# A nanobody on an Ig-like domain: reading the interface one replacement at a time

## The starting pose

Our target is an SbsA Ig-like domain-containing protein from a Poribacteria bacterium, and the binder is a nanobody. Structures and outcomes alike are computed: a structure prediction model rates the interface after each sequence change, and nothing here is measured.

Target sequence: MAGSPVRRWARAAPGVALAALISVLHVGCDGDSDGVDLGDVTPPSVLATSPMAGDEAGPDVRLTVVFDEDVDSGSAADGISLIGVAGSVAYDAPTRTAAFEPDEPLDPGAYTLSIRSVRDLAGNVMVGAVTVSFVVR

Starting binder: EVQLVESGGGLVQPGGSLRLSCAASDYTFRSYPMGWYRQAPGKGREFVAAISSRGNAAYADSVKGRFTISRDNSKNTVYLQMNSLRAEDTAVYYCAANLSRGDFTAYWGQGTQVTVSS

Residues are numbered straight along each chain, not by an antibody scheme.

The binder sits against a largely nonpolar strand of the target, Leu47 to Ser50, and the loop after it, with Met52 and Ala53. The binder's first loop puts Pro33 on Leu47. Its second loop adds Ala50, also on Leu47, and Ala57, whose backbone hydrogen-bonds to Arg96. In the third loop, Phe104 lies against the target's Val46, Val130 and Val132, while Asp103 hydrogen-bonds to Thr131. Framework residues Tyr37, Phe47 and Trp108 add aromatic contacts. This is our first working design. Try to guess each result before you hear it.

## The second loop and its neighbours

The first mutant carries asparagine 56 to isoleucine. Asn56, in the second loop, makes only light contact with the target's Leu47, Asp68 and Arg96. Predicted affinity for the asparagine 56 to isoleucine variant goes up, so Ile56 joins the working design. Ile56 now rests against Asp68, and the binder's Ala106 picks up Ala53. The likely reason is size: isoleucine offers more nonpolar surface than asparagine, though Asp68 itself is charged.

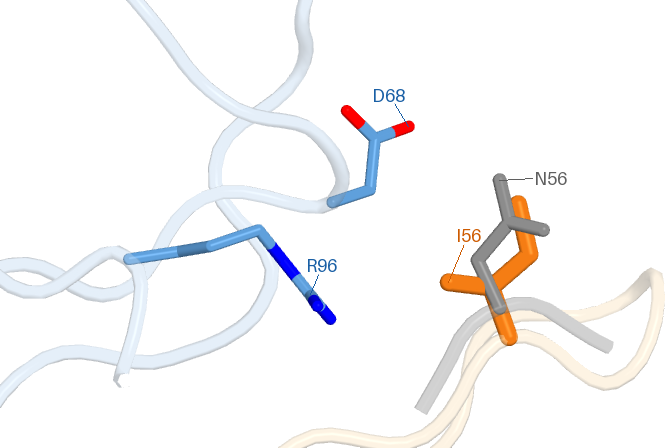
Asparagine 56 to isoleucine, old side chain gray and new one orange, with the target's Asp68 and Arg96 in blue. Dashes in these pictures mark polar contacts in a single prediction; a bond that most other predictions lack is treated as absent in the text.

The next mutant pairs proline 33 to tyrosine with alanine 57 to leucine. Pro33 touches Leu47; Ala57 gives Arg96 its backbone hydrogen bond. The double variant of the binder is predicted to lose a great deal of affinity, and the working design stands. Tyr33 actually reaches more of the target, touching Ser45, Val46 and Leu47, and Leu57 keeps the backbone bond. Ala96 and Ala106, however, lose Met52 and Ala53. Two bulkier side chains may disturb the fit, but the pair can't be separated.

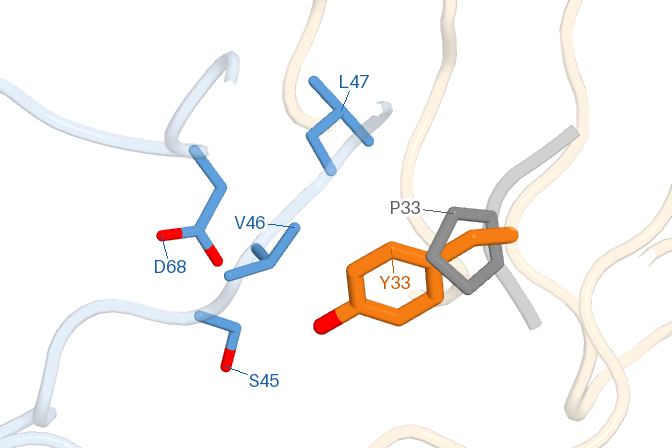
Proline 33 to tyrosine, with the target's Ser45, Val46, Leu47 and Asp68.

## Into the third loop

Now asparagine 98 to tyrosine, alone. Asn98 only grazes Leu47 and Met52. When introduced into this binder, asparagine 98 to tyrosine is predicted to impair binding to the target severely, so it is not kept. Tyr98 does settle on Met52, but Asp103 loses its hydrogen bond to Thr131. Perhaps the lost polar contact outweighs the aromatic one gained.

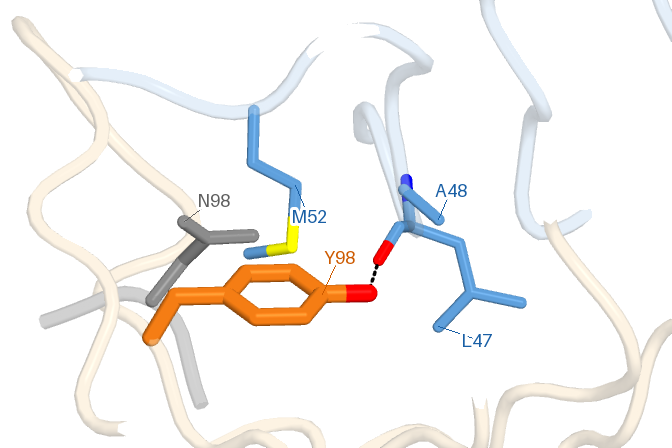
Asparagine 98 to tyrosine, with the target's Leu47, Ala48 and Met52.

Next, alanine 58 to tyrosine comes with glycine 102 to serine. Ala58, in the second loop, lightly touches Leu47, Val66 and Arg96; Gly102, in the third, shares a backbone-to-backbone hydrogen bond with Thr131. Predicted affinity for the double variant goes down sharply, and the working design is unchanged. The model can't place this mutant reliably, so there are no new contacts to read. Tyrosine is far larger than alanine and may not fit, but the serine could be at fault instead.

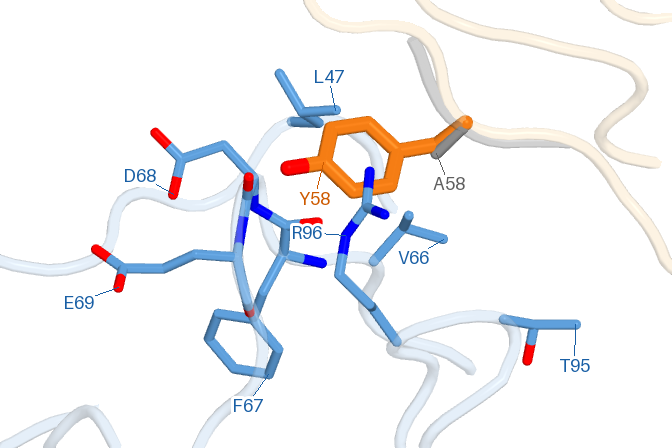
Alanine 58 to tyrosine, the variant laid onto the earlier design's pose, with target residues including Leu47, Val66, Asp68 and Arg96.

Phenylalanine 104 to leucine goes to the heart of the loop. Phe104 covers Val46, Val130 and Val132 and bonds backbone to backbone with Thr131. The phenylalanine 104 to leucine variant of the binder is predicted to keep its affinity; with no gain, Phe104 stays. The pose shifts and Val46 is lost, yet Leu104 holds the two other valines and the backbone bond. Leucine is still a sizeable nonpolar side chain, which probably suffices here.

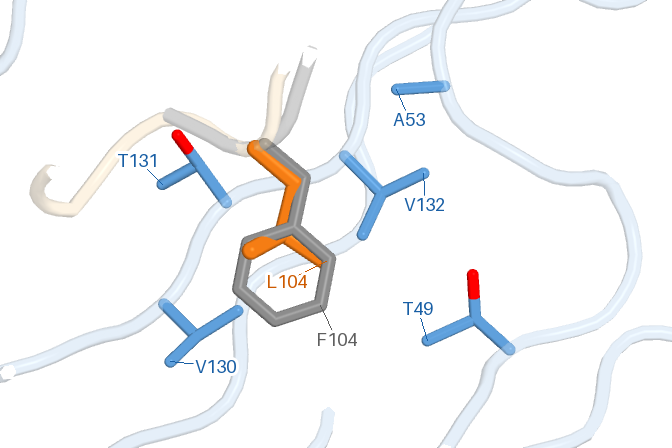
Phenylalanine 104 to leucine, the old binder laid onto the new pose, with target residues including Thr49, Val130, Thr131 and Val132.

Alanine 96 to leucine is another single replacement. Ala96 sits at the base of the third loop, against Met52. When introduced into this binder, alanine 96 to leucine is predicted to impair binding to the target severely, and the working design keeps its alanine. Again the model finds no pose it trusts. Leucine is larger, so lack of room is a fair guess.

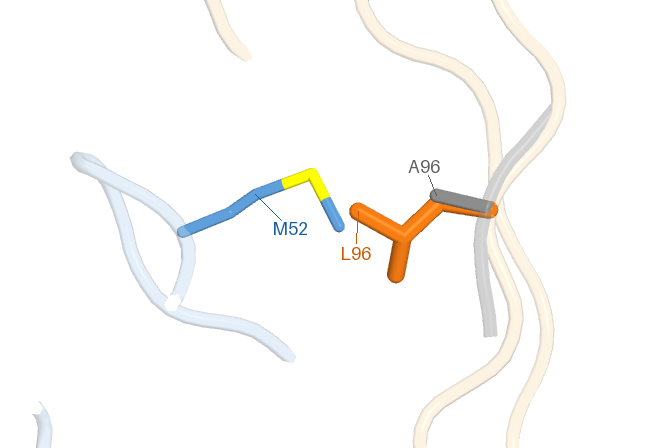
Alanine 96 to leucine, the variant laid onto the earlier design's pose, with the target's Met52.

## Where the first and third loops meet the strand

Here proline 33 to phenylalanine is paired with alanine 106 to serine. Pro33 still touches Leu47, and Ala106 covers Met52 and Ala53. Predicted affinity for the double variant goes down, so neither replacement is carried forward. Phe33 spreads over Ser45, Val46 and Leu47, while Ser106 only skims its old partners. A polar serine may suit Met52 less well than alanine did, but the two effects remain tangled.

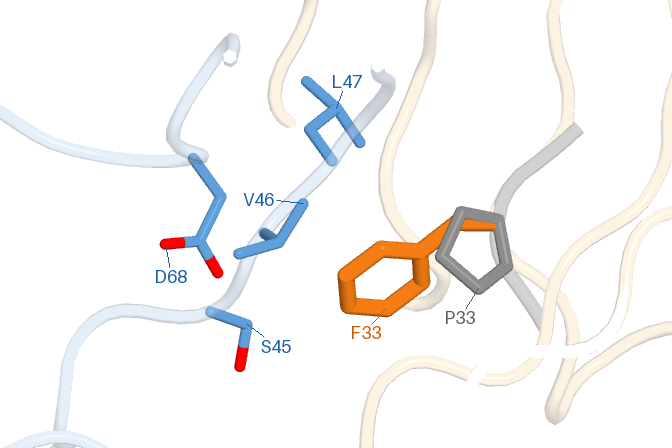
Proline 33 to phenylalanine, with the target's Ser45, Val46, Leu47 and Asp68.

The next mutant combines proline 33 to aspartate with threonine 105 to glutamate. Pro33 touches Leu47, and Thr105 brushes Ala53. The double variant of the binder is predicted to gain affinity, and both replacements enter the working design. Asp33 remains on Leu47, Glu105 has no lasting partner, and the whole pose moves. Leu99 now covers Ala48, Ser100 meets Leu47, and Asp103 gains a backbone-to-backbone bond with Thr131; Ala96 leaves Met52, and Phe104 leaves Val46 and Val130. The new side chains' own contacts don't explain the gain, and the credit can't be divided.

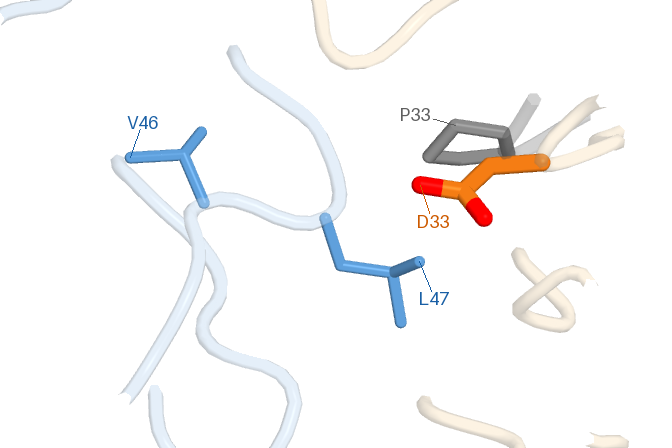
Proline 33 to aspartate, with the target's Val46 and Leu47.

## The tip of the third loop

In this new pose, leucine 99 to arginine arrives with serine 100 to glycine. Leu99 lies on Ala48 and Met52, and Ser100 on Leu47. When introduced together into this binder, they are predicted to impair binding to the target severely, and the working design stands. Arg99 finds no steady partner, and Gly100 only grazes Val46 and Val130. Phe104 recovers Val46 and Gly102 bonds to Ala129 and Thr131, but Asp103 loses several contacts. A charged arginine is probably a poor match for the nonpolar patch Leu99 covered.

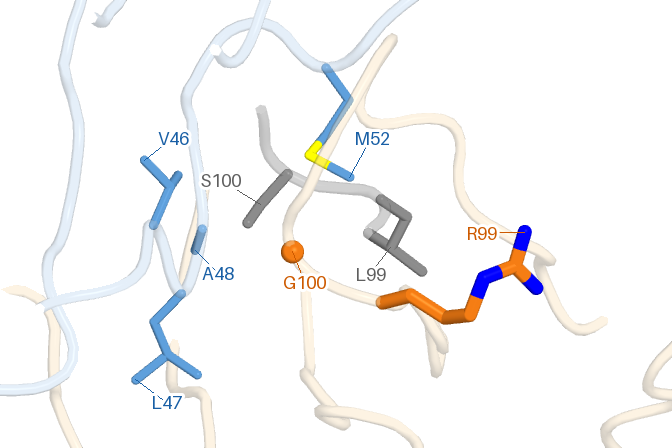
Leucine 99 to arginine and serine 100 to glycine, with the target's Val46, Leu47, Ala48 and Met52.

Serine 52 to alanine now comes with leucine 99 to glycine. Ser52 lightly touches Leu47; Leu99 has the same two partners as before. Predicted affinity for the double variant goes down sharply, and neither replacement is kept. Ala52 behaves much as serine did, whereas Gly99 touches nothing steadily. The pose shifts: Phe104 regains Val46 and Val130, but Ser100 loses Leu47 and Asp103 its backbone bond to Thr131. Glycine has no side chain to cover the nonpolar patch, which may be part of the trouble.

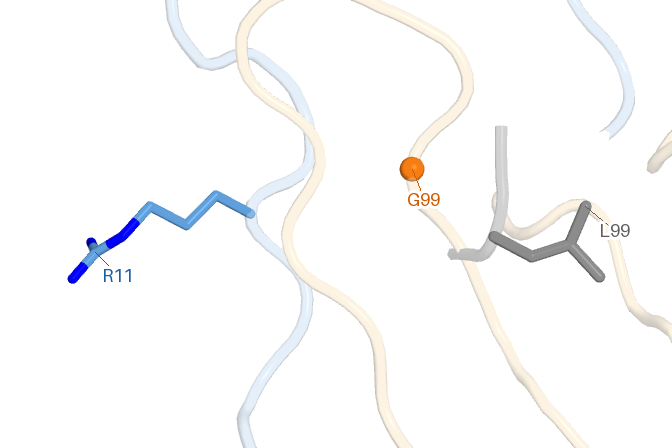
Leucine 99 to glycine, the old binder laid onto the new pose, with the target's Arg11.

Next, isoleucine 56 to threonine joins aspartate 103 to tyrosine. Ile56 rests on Asp68. Asp103 is busy, with hydrogen bonds to Thr131 and Ser133 and packing against Val132. The double variant of the binder is predicted to lose affinity, so the working design retains both old residues. Thr56 makes only passing contact, Tyr103 has no steady partner, and the pose shifts. Tyrosine lacks aspartate's charge and is much bulkier, which may explain the lost polar network, but threonine 56 could contribute too.

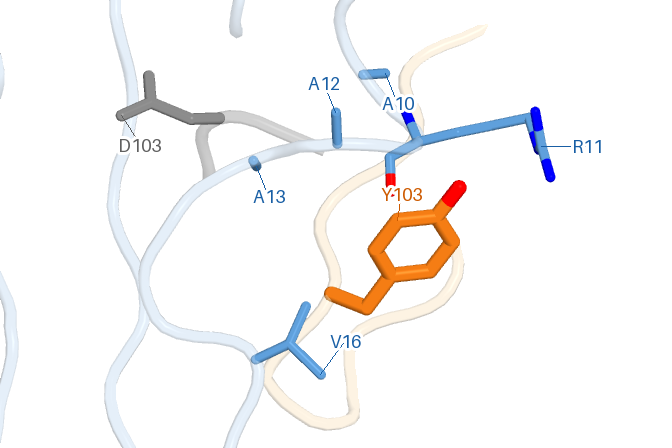
Aspartate 103 to tyrosine, the old binder laid onto the new pose, with target residues including Ala10, Arg11 and Val16.

Asparagine 98 to tyrosine returns, this time with aspartate 103 to threonine. In the current pose Asn98 touches nothing steadily, while Asp103 still has its network around Thr131 and Ser133. When introduced together into this binder, they are predicted to improve binding to the target, and both join the working design. Tyr98 hydrogen-bonds to the backbone of Leu47 and packs against Met52. Thr103 makes only light contacts, but Gly102 now bonds to Thr131 through the backbone, and Phe104 gains Val46 and Leu47. Tyrosine's mix of aromatic ring and polar group plausibly suits this spot, though the same replacement fared badly in the earlier design.

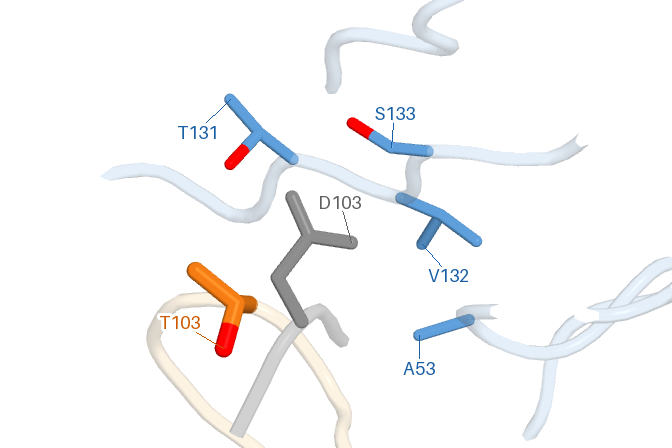
Aspartate 103 to threonine, with the target's Ala53, Thr131, Val132 and Ser133.

Phenylalanine 104 to alanine tests the centre again, alone. Phe104 now touches Val46, Leu47, Ala48, Thr49, Met52, Val130 and Val132. Predicted affinity for the phenylalanine 104 to alanine variant goes down, and Phe104 stays. Ala104 barely meets Ala53, and Gly102 loses its bond to Thr131. Alanine is probably too small to fill the nonpolar pocket.

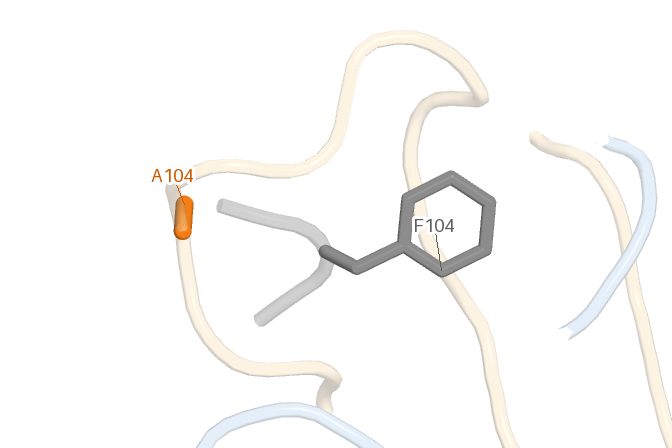
Phenylalanine 104 to alanine, the old binder laid onto the new pose, with no target residue close enough to be drawn.

## Back to the first two loops

Isoleucine 51 to valine is paired with tyrosine 59 to phenylalanine. Ile51 lightly touches Leu47, and Tyr59 lightly touches Thr95. The double variant of the binder is predicted to keep its affinity, and the working design doesn't change. Both light contacts survive. These are modest changes in size and polarity at the margins, so a flat result is unsurprising.

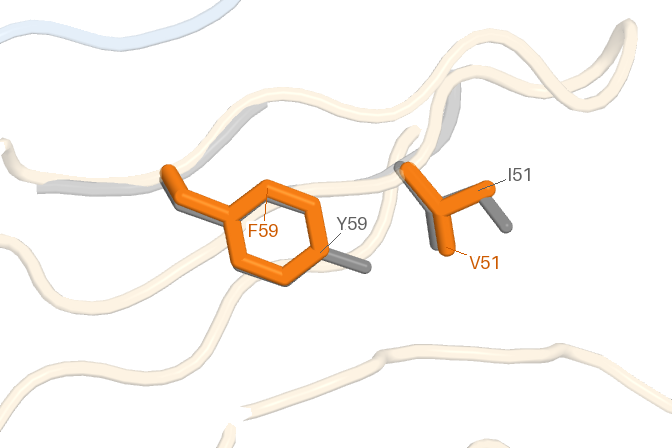
Isoleucine 51 to valine and tyrosine 59 to phenylalanine, with no target residue close enough to be drawn.

Aspartate 33 to proline and isoleucine 56 to asparagine together restore two starting residues. Asp33 touches Leu47, and Ile56 touches Asp68. When introduced together into this binder, they are predicted to impair binding to the target severely, and neither is kept. Pro33 still meets Leu47, and Asn56 even hydrogen-bonds to the backbone of Asp68. Elsewhere, Arg45 loses its salt bridge with Asp55, and Lys64 its bond to the backbone of Pro94. Losing those polar contacts may account for some of the drop.

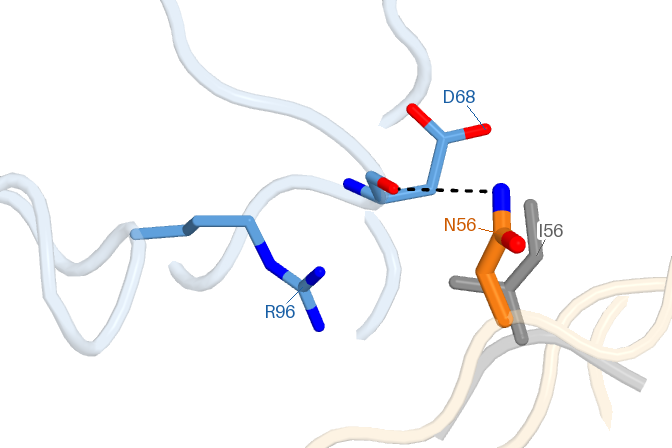
Isoleucine 56 to asparagine, with the target's Asp68 and Arg96.

Aspartate 33 to serine now comes with tyrosine 59 to arginine. The old residues touch Leu47 and, lightly, Thr95. Predicted affinity for the double variant stays the same, so the working design is left as it is. Ser33 only grazes Leu47, Arg59 has no steady partner, and Lys64 loses its bond to Pro94. Serine is small and polar, like aspartate but uncharged, so the charge at 33 may not be essential.

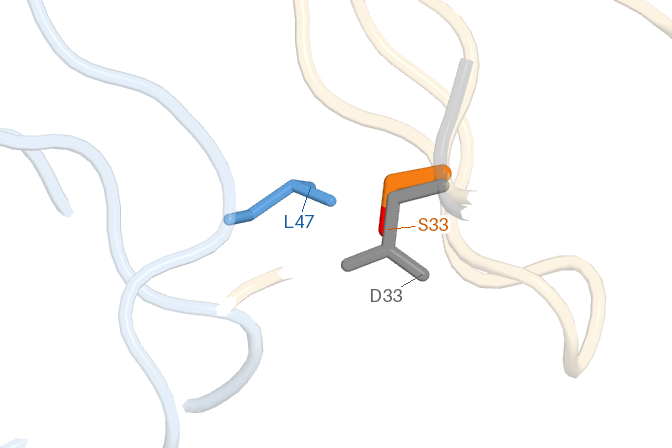
Aspartate 33 to serine, with the target's Leu47.

Finally, isoleucine 56 to asparagine meets glutamate 105 to tyrosine. Ile56 rests on Asp68, while Glu105 just brushes Ala53. The double variant of the binder is predicted to lose a great deal of affinity, and the working design remains. Asn56 slips to light contact with Leu47 and Asp68, Tyr105 finds no steady partner, and Phe104 loses Leu47 despite a new backbone bond to Thr131. Less nonpolar surface at 56 may hurt, but tyrosine 105 can't be cleared.

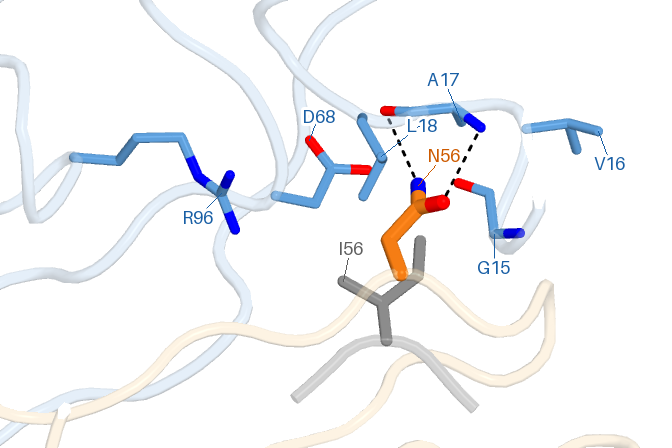
Isoleucine 56 to asparagine, with target residues including Val16, Leu18, Asp68 and Arg96.

## The whole interface

The best design carries Asp33, Ile56, Tyr98, Thr103 and Glu105. It is predicted to bind far better than the starting one, in a pose the model holds with confidence.

Final binder: EVQLVESGGGLVQPGGSLRLSCAASDYTFRSYDMGWYRQAPGKGREFVAAISSRGIAAYADSVKGRFTISRDNSKNTVYLQMNSLRAEDTAVYYCAAYLSRGTFEAYWGQGTQVTVSS

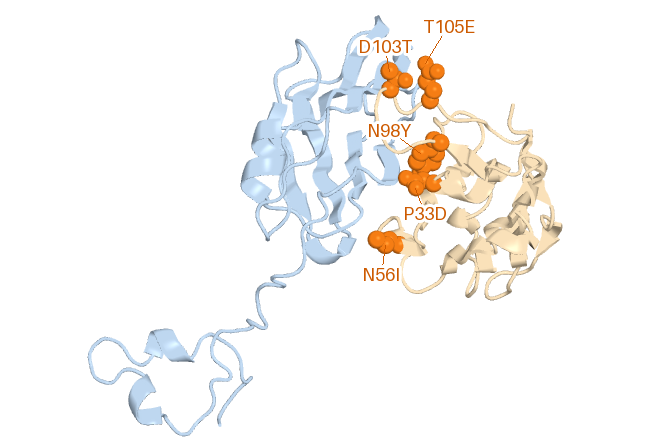
The whole final complex, target pale blue and binder pale orange, with the side chains that differ from the start as orange spheres.

So what does this target want from a binder? Above all, the predictions favor a large nonpolar side chain at 104, against Val46, Leu47, Met52, Val130 and Val132. Phenylalanine serves well, leucine matched it in an earlier pose, and alanine is too little.

At 56, they favor isoleucine beside Asp68. It helped on its own, and each retreat to a polar residue came with a loss, though always alongside another change. At 98, tyrosine suits Met52 and the Leu47 backbone, but only in the later setting, where threonine 103 came with it. Position 103 therefore depends on the pose: aspartate and threonine each have a place, while tyrosine looks doubtful.

At 33, a small polar residue seems sufficient. Aspartate and serine both do well in company, and the larger aromatics gained contacts without any predicted benefit. Keep 96 small, since leucine there cost the model its pose. Leucine 99 mattered in the middle pose, where arginine and glycine both accompanied large losses. Positions 51 and 59 look forgiving.

The broader lesson is to fill the nonpolar groove, respect the backbone bonds around Thr131, and distrust a simple tally of contacts. A replacement can touch more of the target and still be predicted to bind worse, and its value can change when its neighbours do.